# Nanobody mutations against a ThiS family protein

The target is a ThiS family protein from unclassified Bacteroidota.

Target sequence: MASVKLVFFSAAAEATGFSEEQKVAVDTDSIRTELNLQFPNLGKLNYAIAVNHKLVNGNFLLADGDVVAILPPFSGG

Starting nanobody, numbered sequentially along the chain: QVQLVESGGGLVQAGDSLRVSCAGSGFTFSKYTLGWFRQAPGKEREFVASILPENYDLYADSVRGRFTISRDNAESMMYLQMNSLKPEDTAVYYCAATLKWFPGFEEEESYEYWGQGTQVTVSS

The predicted pose of the binder on its target:
Amino acid sequence: MASVKLVFFSAAAEATGFSEEQKVAVDTDSIRTELNLQFPNLGKLNYAIAVNHKLVNGNFLLADGDVVAILPPFSGG
Amino acid sequence: QVQLVESGGGLVQAGDSLRVSCAGSGFTFSKYTLGWFRQAPGKEREFVASILPENYDLYADSVRGRFTISRDNAESMMYLQMNSLKPEDTAVYYCAATLKWFPGFEEEESYEYWGQGTQVTVSS
Repeated sequence: MASVKLVFFSAAAEATGFSEEQKVAVDTDSIRTELNLQFPNLGKLNYAIAVNHKLVNGNFLLADGDVVAILPPFSGG
Repeated sequence: QVQLVESGGGLVQAGDSLRVSCAGSGFTFSKYTLGWFRQAPGKEREFVASILPENYDLYADSVRGRFTISRDNAESMMYLQMNSLKPEDTAVYYCAATLKWFPGFEEEESYEYWGQGTQVTVSS
């Protein structure tokens, strides 16, 4: 389990109501699963995940202090 | 017509810094995802960095911590500050722009427009 900071951009911030949030999680797969369940409108977006400025294509194990960016497919609003 | 023109390449020594620039015209610069790719002799073009309209920057593992991408939408300029350069950073550096995200920001297929490239050579 790692303490990480989630940062939500544009449509992802609108869908969750947060610009950032502290979270405890094991990996990016668990982050994706939890976010999709907790925020259905976010789950409808085909968002990308980046960890410490690196796009994650698969499951990525998180470490304490990681910054996890939730990037929507379309910029704006 | 959409144009991207790189500049600032050159010959430097390992450990030096260099900043390359990309000038954009013919499109609304601030709405585009912008990227830097590079191609070394005999290799496929590879992702270096990108910057989203939201100013979130992304990096390849090989350059993260050494390179910084930035954009100046008012001047329609994108920059790549390259610190602690290594001989393996030797390549032609290309700027690119897109409104797409598929198949991904690090995939060259996502980018619609390309510059002609600027040569960066790092000697040991």

All structures and binding effects here are model predictions, so experiments might show something different.

## What does P53N/Y56N/D57R/L58M do to CDR2?

The binder's P53 has no stable contact, but Y56 lies against target F9, A50, H53, A69 and L71. Binder Y56 and D57 both hydrogen-bond to target H53, and L58 rests on target H53 and L55. Replacing all four is predicted to weaken binding. The mutant cannot be placed reliably, and no single mutation can be blamed. The starting design remains the parent.

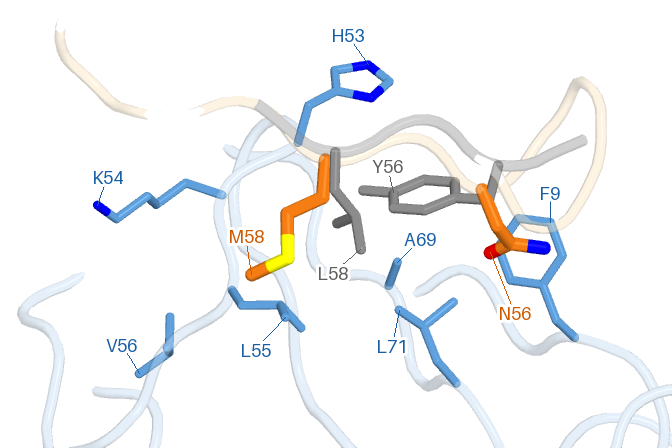
Y56N and L58M overlaid on the parent's pose near target F9, H53, L55 and L71, with old side chains gray, new ones orange and target residues blue. In every panel, a dashed line is a polar contact in that particular model; the discussion ignores those that don't recur across predictions.

## How does Y56Q fare?

This mutation removes the binder ring that covers target F9, A50, H53, A69 and L71. Predicted affinity decreases. No dependable pose emerges, probably because a flexible, polar glutamine is a poor cover for this largely hydrophobic patch.

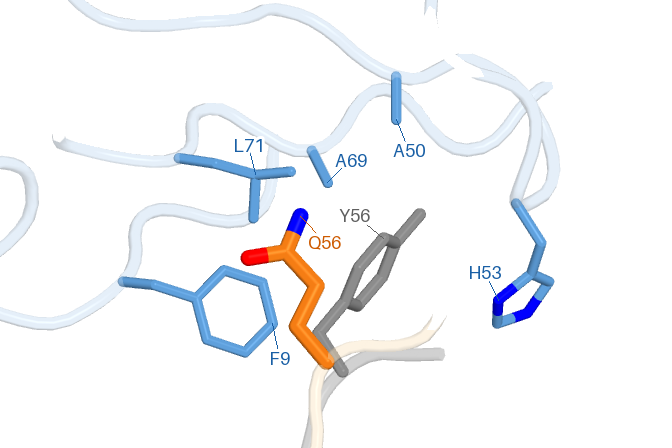
Y56Q overlaid on the parent's pose near target F9, A50, H53, A69 and L71.

## What follows from D57Y?

Binder D57 hydrogen-bonds to target H53 through both backbone and side chain. Tyrosine here is predicted to be damaging. The binding geometry becomes uncertain, suggesting that the short carboxylate serves the histidine in a way a bulky ring cannot.

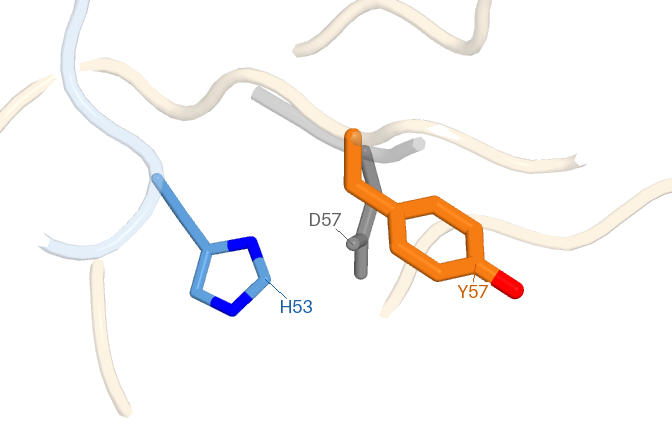
D57Y overlaid on the parent's pose beside target H53.

## What is the effect of Y56F?

Besides covering the patch around target F9 and L71, binder Y56 hydrogen-bonds to the backbone of target H53. Removing its hydroxyl is predicted to be tolerated, with essentially no change. F56 keeps the same packing without that bond, and binder L99 picks up target G76. The ring therefore seems to matter more than the hydroxyl. The parent keeps its tyrosine.

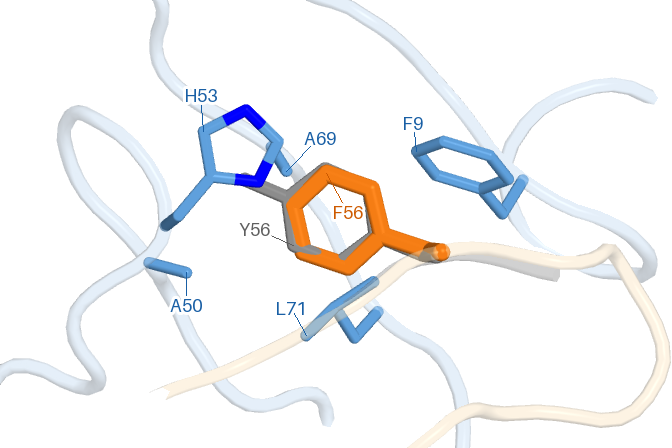
Y56F among target F9, A50, H53, A69 and L71.

## What happens with E54R?

Binder E54 leans on target F9 and S10 and hydrogen-bonds to the serine. The charge-reversed mutant is predicted to bind more weakly. Its position on the target is unresolved, but a long, charged arginine may be an awkward neighbor for the F9 ring.

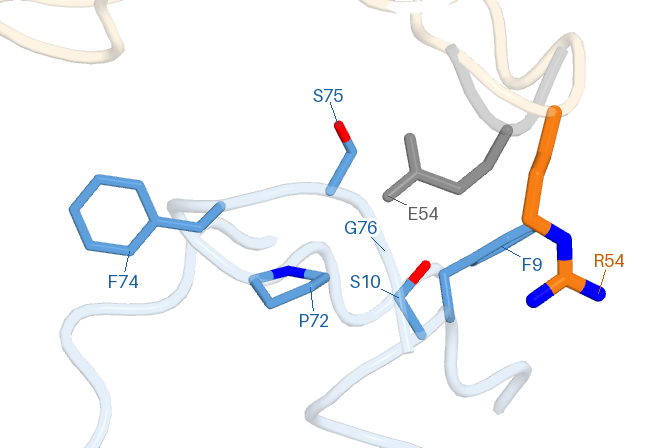
E54R overlaid on the parent's pose near target F9, S10 and F74.

## How does D57K compare with the parent?

Lysine replaces the binder aspartate that bonds to target H53. The swap is computed to be unfavorable and yields no trustworthy pose. Like tyrosine, lysine lacks the carboxylate, so losing a compact hydrogen-bond acceptor could explain both results.

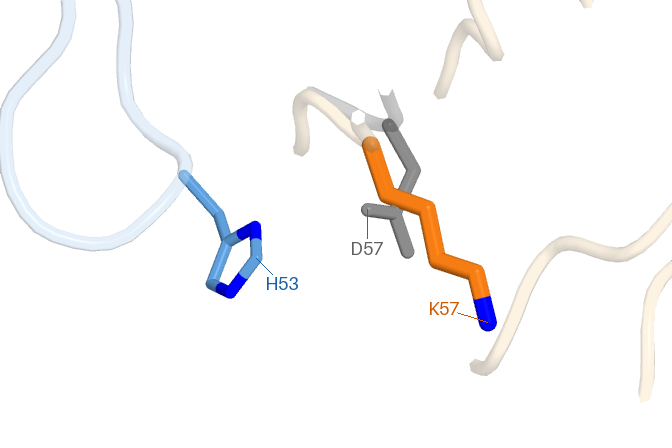
D57K beside target H53.

## What comes of P53Y/Y56M/W101E/E106Y?

In CDR2, P53 makes no lasting contact, while Y56 covers the patch around target F9. In CDR3, W101 meets target N46 and P73, and E106 lies on target L55. The combination is predicted to weaken binding. No clear binding mode remains. Losing two interface aromatics is a plausible cause, though the mutations' effects cannot be separated.

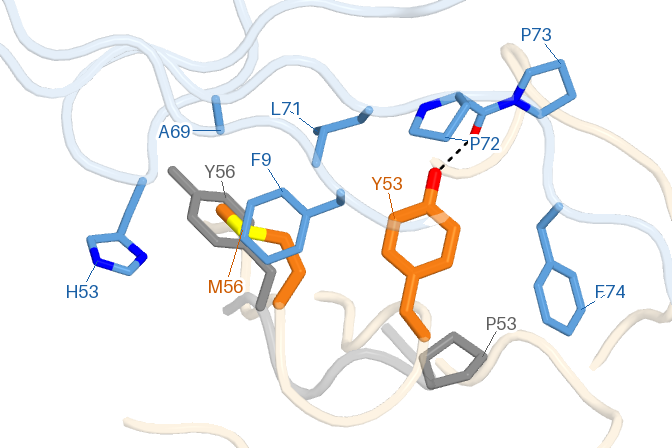
Y56M and P53Y near target F9, H53, L71 and F74.

## What does E54I change?

Isoleucine replaces the binder glutamate that touches target F9 and hydrogen-bonds to target S10. Predicted affinity increases, and this mutant becomes the parent. I54 gives up the serine but stays on F9, while binder L52 gains contact with target F74. A compact nonpolar side chain apparently suits the aromatic ring well enough to outweigh the lost bond.

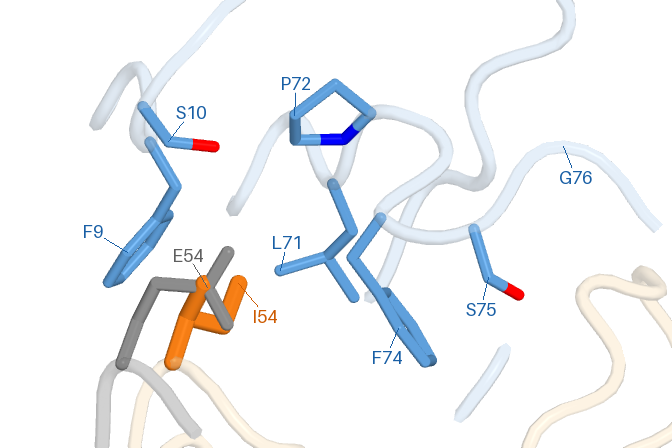
E54I near target F9, S10, L71 and F74.

## What about I54L?

Binder I54, resting on target F9, is exchanged for its isomer. The mutant is predicted to bind much more weakly and has no reliable pose. Hydrophobicity alone is evidently not enough. Isoleucine branches closer to the backbone, which may fit the space or shape the loop better, although the contacts do not establish this.

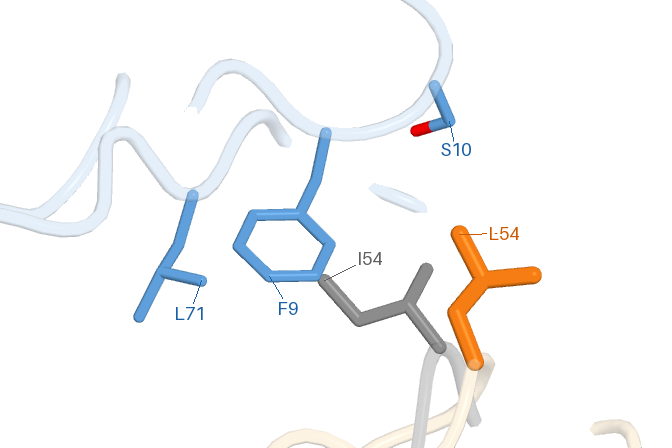
I54L overlaid on the parent's pose near target F9, S10 and L71.

## Does E112D make a difference?

E112, in CDR3, has no persistent contact with the target. Shortening it leaves predicted affinity about the same. D112 also stays clear of the target and keeps the charge, so little effect would be expected. The mutation is not retained.

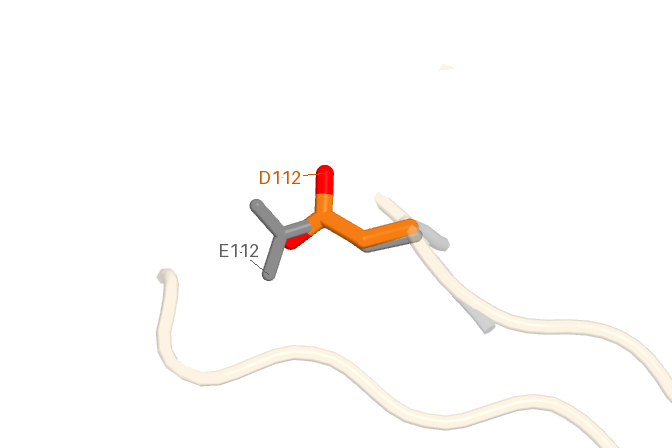
E112D, with no target residue close enough to draw.

## How does L58F affect binding?

In the current parent, binder L58 sits against target L55. Phenylalanine is predicted to be damaging, even though the ring reaches target A50 and L71 as well, and binder F105 settles onto target L55. Meanwhile, binder L52, W101 and E106 lose their packing on target L71, N46 and L55, respectively, and binder R64 approaches the like-charged target K54. The extra bulk probably shifts the interface at its neighbors' expense.

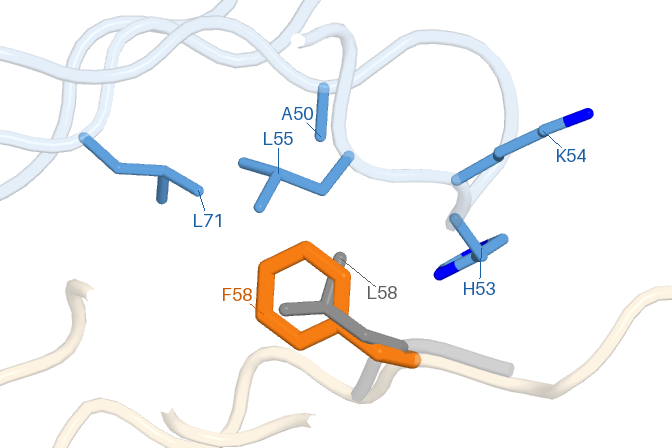
L58F near target A50, L55 and L71.

## Where does T33A/I54D/N55D/F105L lead?

T33, in CDR1, grazes target F74. Binder I54 lies on target F9, N55 has no regular partner, and F105 brushes target L55 and F74. Predicted affinity decreases sharply, and the complex cannot be modelled with confidence. Putting aspartate beside target F9 is a reasonable suspect, given the sensitivity of binder position 54, but it is not tested alone.

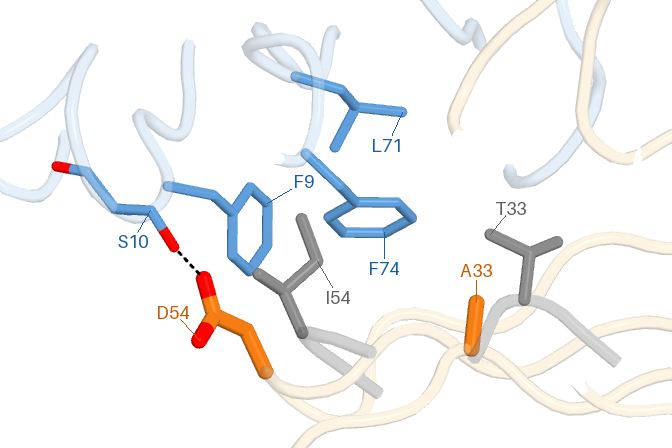
I54D and T33A near target F9, S10, L71 and F74.

## What does F102G/F105L/E106D/S110I do to CDR3?

Binder F102 and S110 make no consistent contact, and F105 only skims target L55 and F74. Binder E106 lies on target L55 and hydrogen-bonds to target N57. Together the mutations are predicted to strengthen binding greatly, making this the new parent.

D106 preserves the glutamate's interactions, and the backbone of binder G104 now bonds to target N57 too. G102 and L105 lightly touch target N46 and L55, respectively, I110 stays away, and binder L52 loses target F74. Smaller side chains may let the loop settle closer, but these modest contact changes do not fully explain the gain, and no mutation can be credited individually.

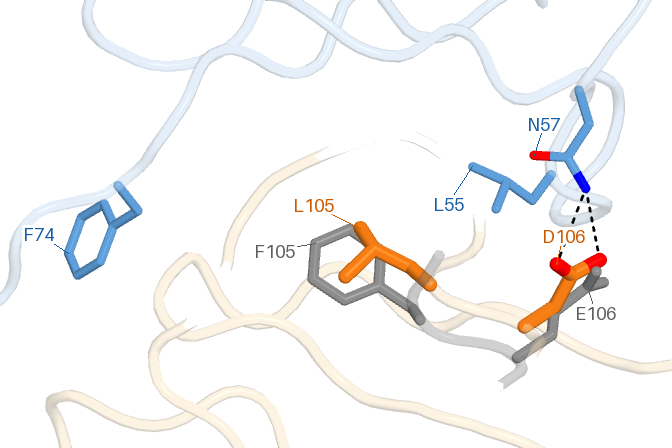
E106D and F105L near target L55, N57 and F74.

## Does S30D matter?

S30, in CDR1, does not engage the target. Aspartate is predicted to be tolerated, with no real gain or loss. The added charge finds no target partner, which likely explains the indifference, and the parent keeps its serine.

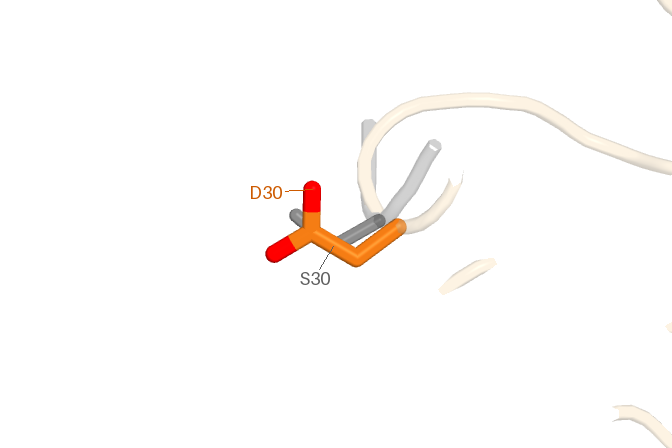
S30D, with no target residue within drawing range.

## What is the result of P53W?

In this parent, binder P53 rests against target F74. Tryptophan is predicted to be advantageous and is carried forward. W53 spreads over target S10, P73 and F74 and hydrogen-bonds to the backbone of target P72. Binder K31, I54 and L58 gain packing on target F74, L71 and H53, respectively, while Y59 loses its packing on that histidine. The indole likely suits this proline-rich loop because it offers both a broad face and an NH donor.

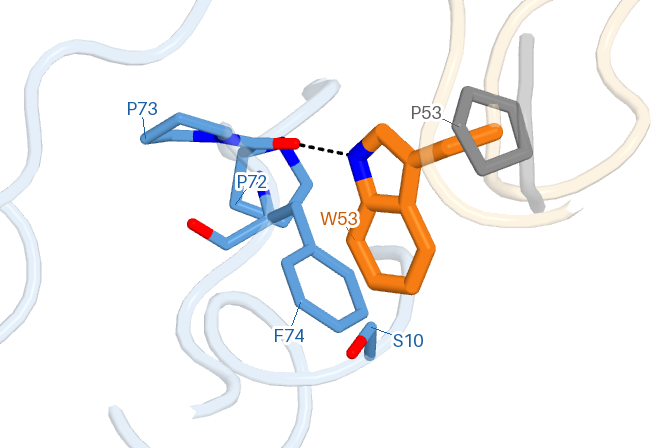
P53W with target S10, P72, P73 and F74.

## How does W53L/Y56F/G102S/G104A turn out?

Binder W53 engages target S10 and the P72–F74 loop, and Y56 covers the patch around target F9. Binder G102 just reaches target N46, and G104 bonds to target N57. The set is computed to be strongly unfavorable, leaving no credible pose. Y56F alone has little effect in an earlier parent, so suspicion falls on losing the indole or the glycines.

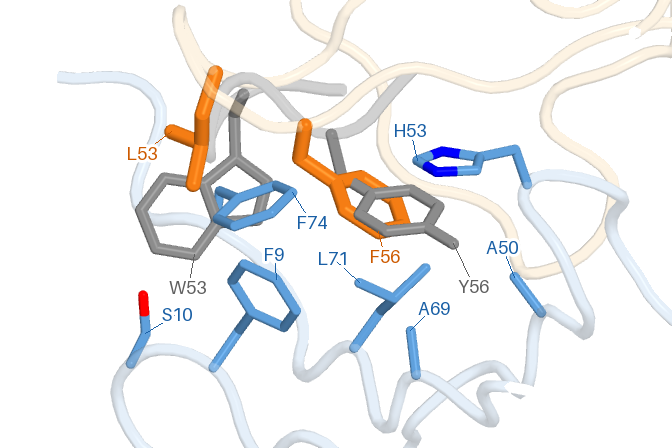
Y56F and W53L near target F9, S10, H53, L71 and F74.

## What does D106M bring?

Binder D106 contacts target L55 and hydrogen-bonds to target N57. With methionine, the nanobody is predicted to bind more weakly. M106 lies on target K54 and L55, and binder W53 and L58 add packing on target P72 and K54, respectively. However, both binder positions 104 and 106 lose their bonds to N57, and nonpolar contact seems unable to compensate.

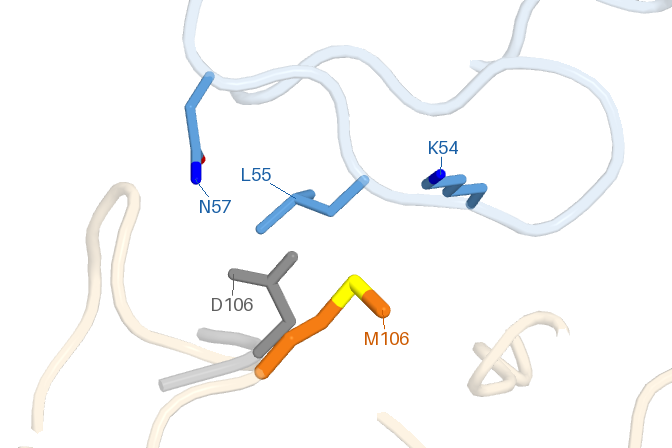
D106M near target K54, L55 and N57.

## What happens with G104I?

Binder G104 uses its backbone to hydrogen-bond to target N57. Isoleucine is predicted to be severely damaging. I104 makes no sustained contact, and binder I54 also slips off target L71. Glycine probably allows a close approach or a backbone turn that a branched residue cannot match.

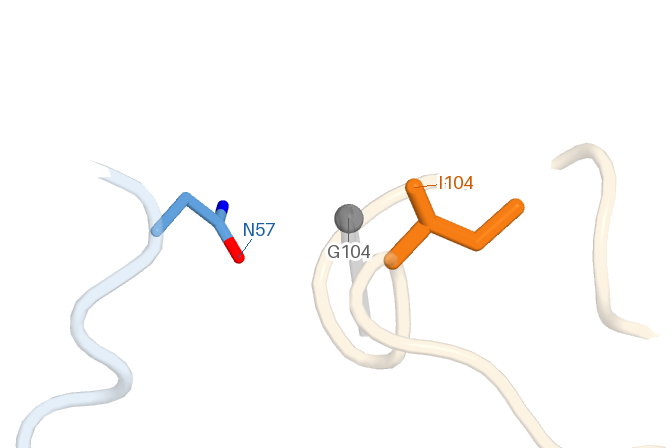
G104I near target N57.

## What is the outcome of D57H/W101F/G104H/D106T?

Binder D57 bonds to target H53, while G104 and D106 bond to target N57. Binder W101 now lies against target N46, A48, L71, P72 and P73 and hydrogen-bonds to the N46 backbone. Predicted affinity decreases steeply, with no well-defined pose. Every mutation alters a hydrogen-bonding residue, so the damage may well be shared.

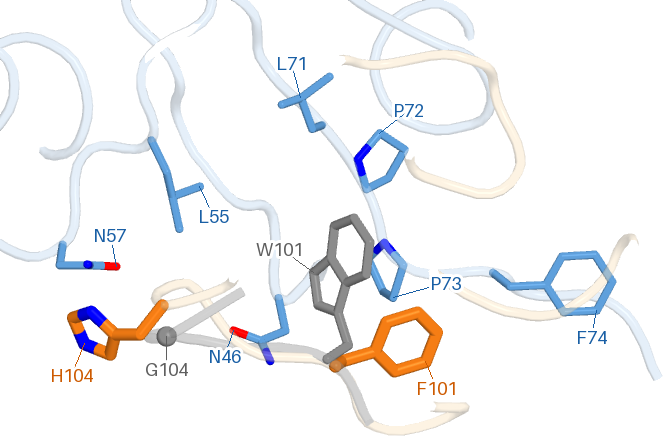
W101F and G104H overlaid on the parent's pose near target N46, N57, L71 and P73.

## Which design comes out ahead?

The best design carries P53W/E54I/F102G/F105L/E106D/S110I. Its interface is modelled with confidence, and it is predicted to bind far more tightly than the starting nanobody.

Final sequence: QVQLVESGGGLVQAGDSLRVSCAGSGFTFSKYTLGWFRQAPGKEREFVASILWINYDLYADSVRGRFTISRDNAESMMYLQMNSLKPEDTAVYYCAATLKWGPGLDEEEIYEYWGQGTQVTVSS

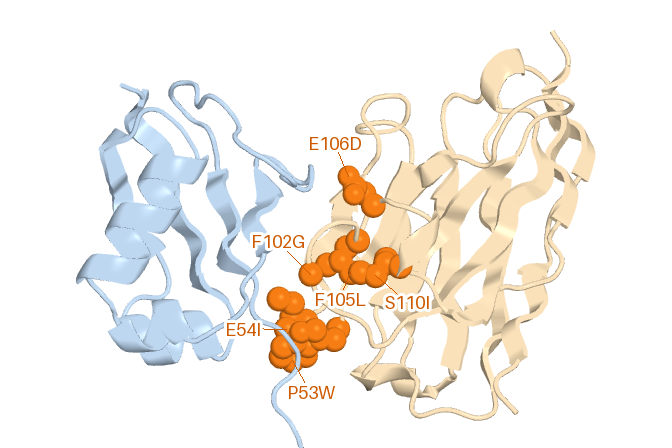
The final complex, with the target pale blue, the binder pale orange and side chains that differ from the start as orange spheres.

## What does this target want from a binder?

The predictions favor aromatic cover for the target's nonpolar surface: tyrosine or phenylalanine at binder position 56 over target F9, A50, A69 and L71, and tryptophan at 53 along target P72–F74. Binder W101 also covers the L71–P73 stretch, though it is never mutated alone. Nearby, shape matters, with isoleucine preferred at binder position 54 and leucine at 58.

Polar anchors complete the modelled interface. Binder D57 and the Y59 backbone bond to target H53, and framework D61, which goes untested, forms a salt bridge with target K54. Target N57 is best served by glycine at binder position 104 and an acidic side chain at 106.

The predictions argue against leucine or arginine at binder position 54, glutamine at 56, tyrosine or lysine at 57, phenylalanine at 58, bulk at 104, and trading the hydrogen bond at 106 for nonpolar packing.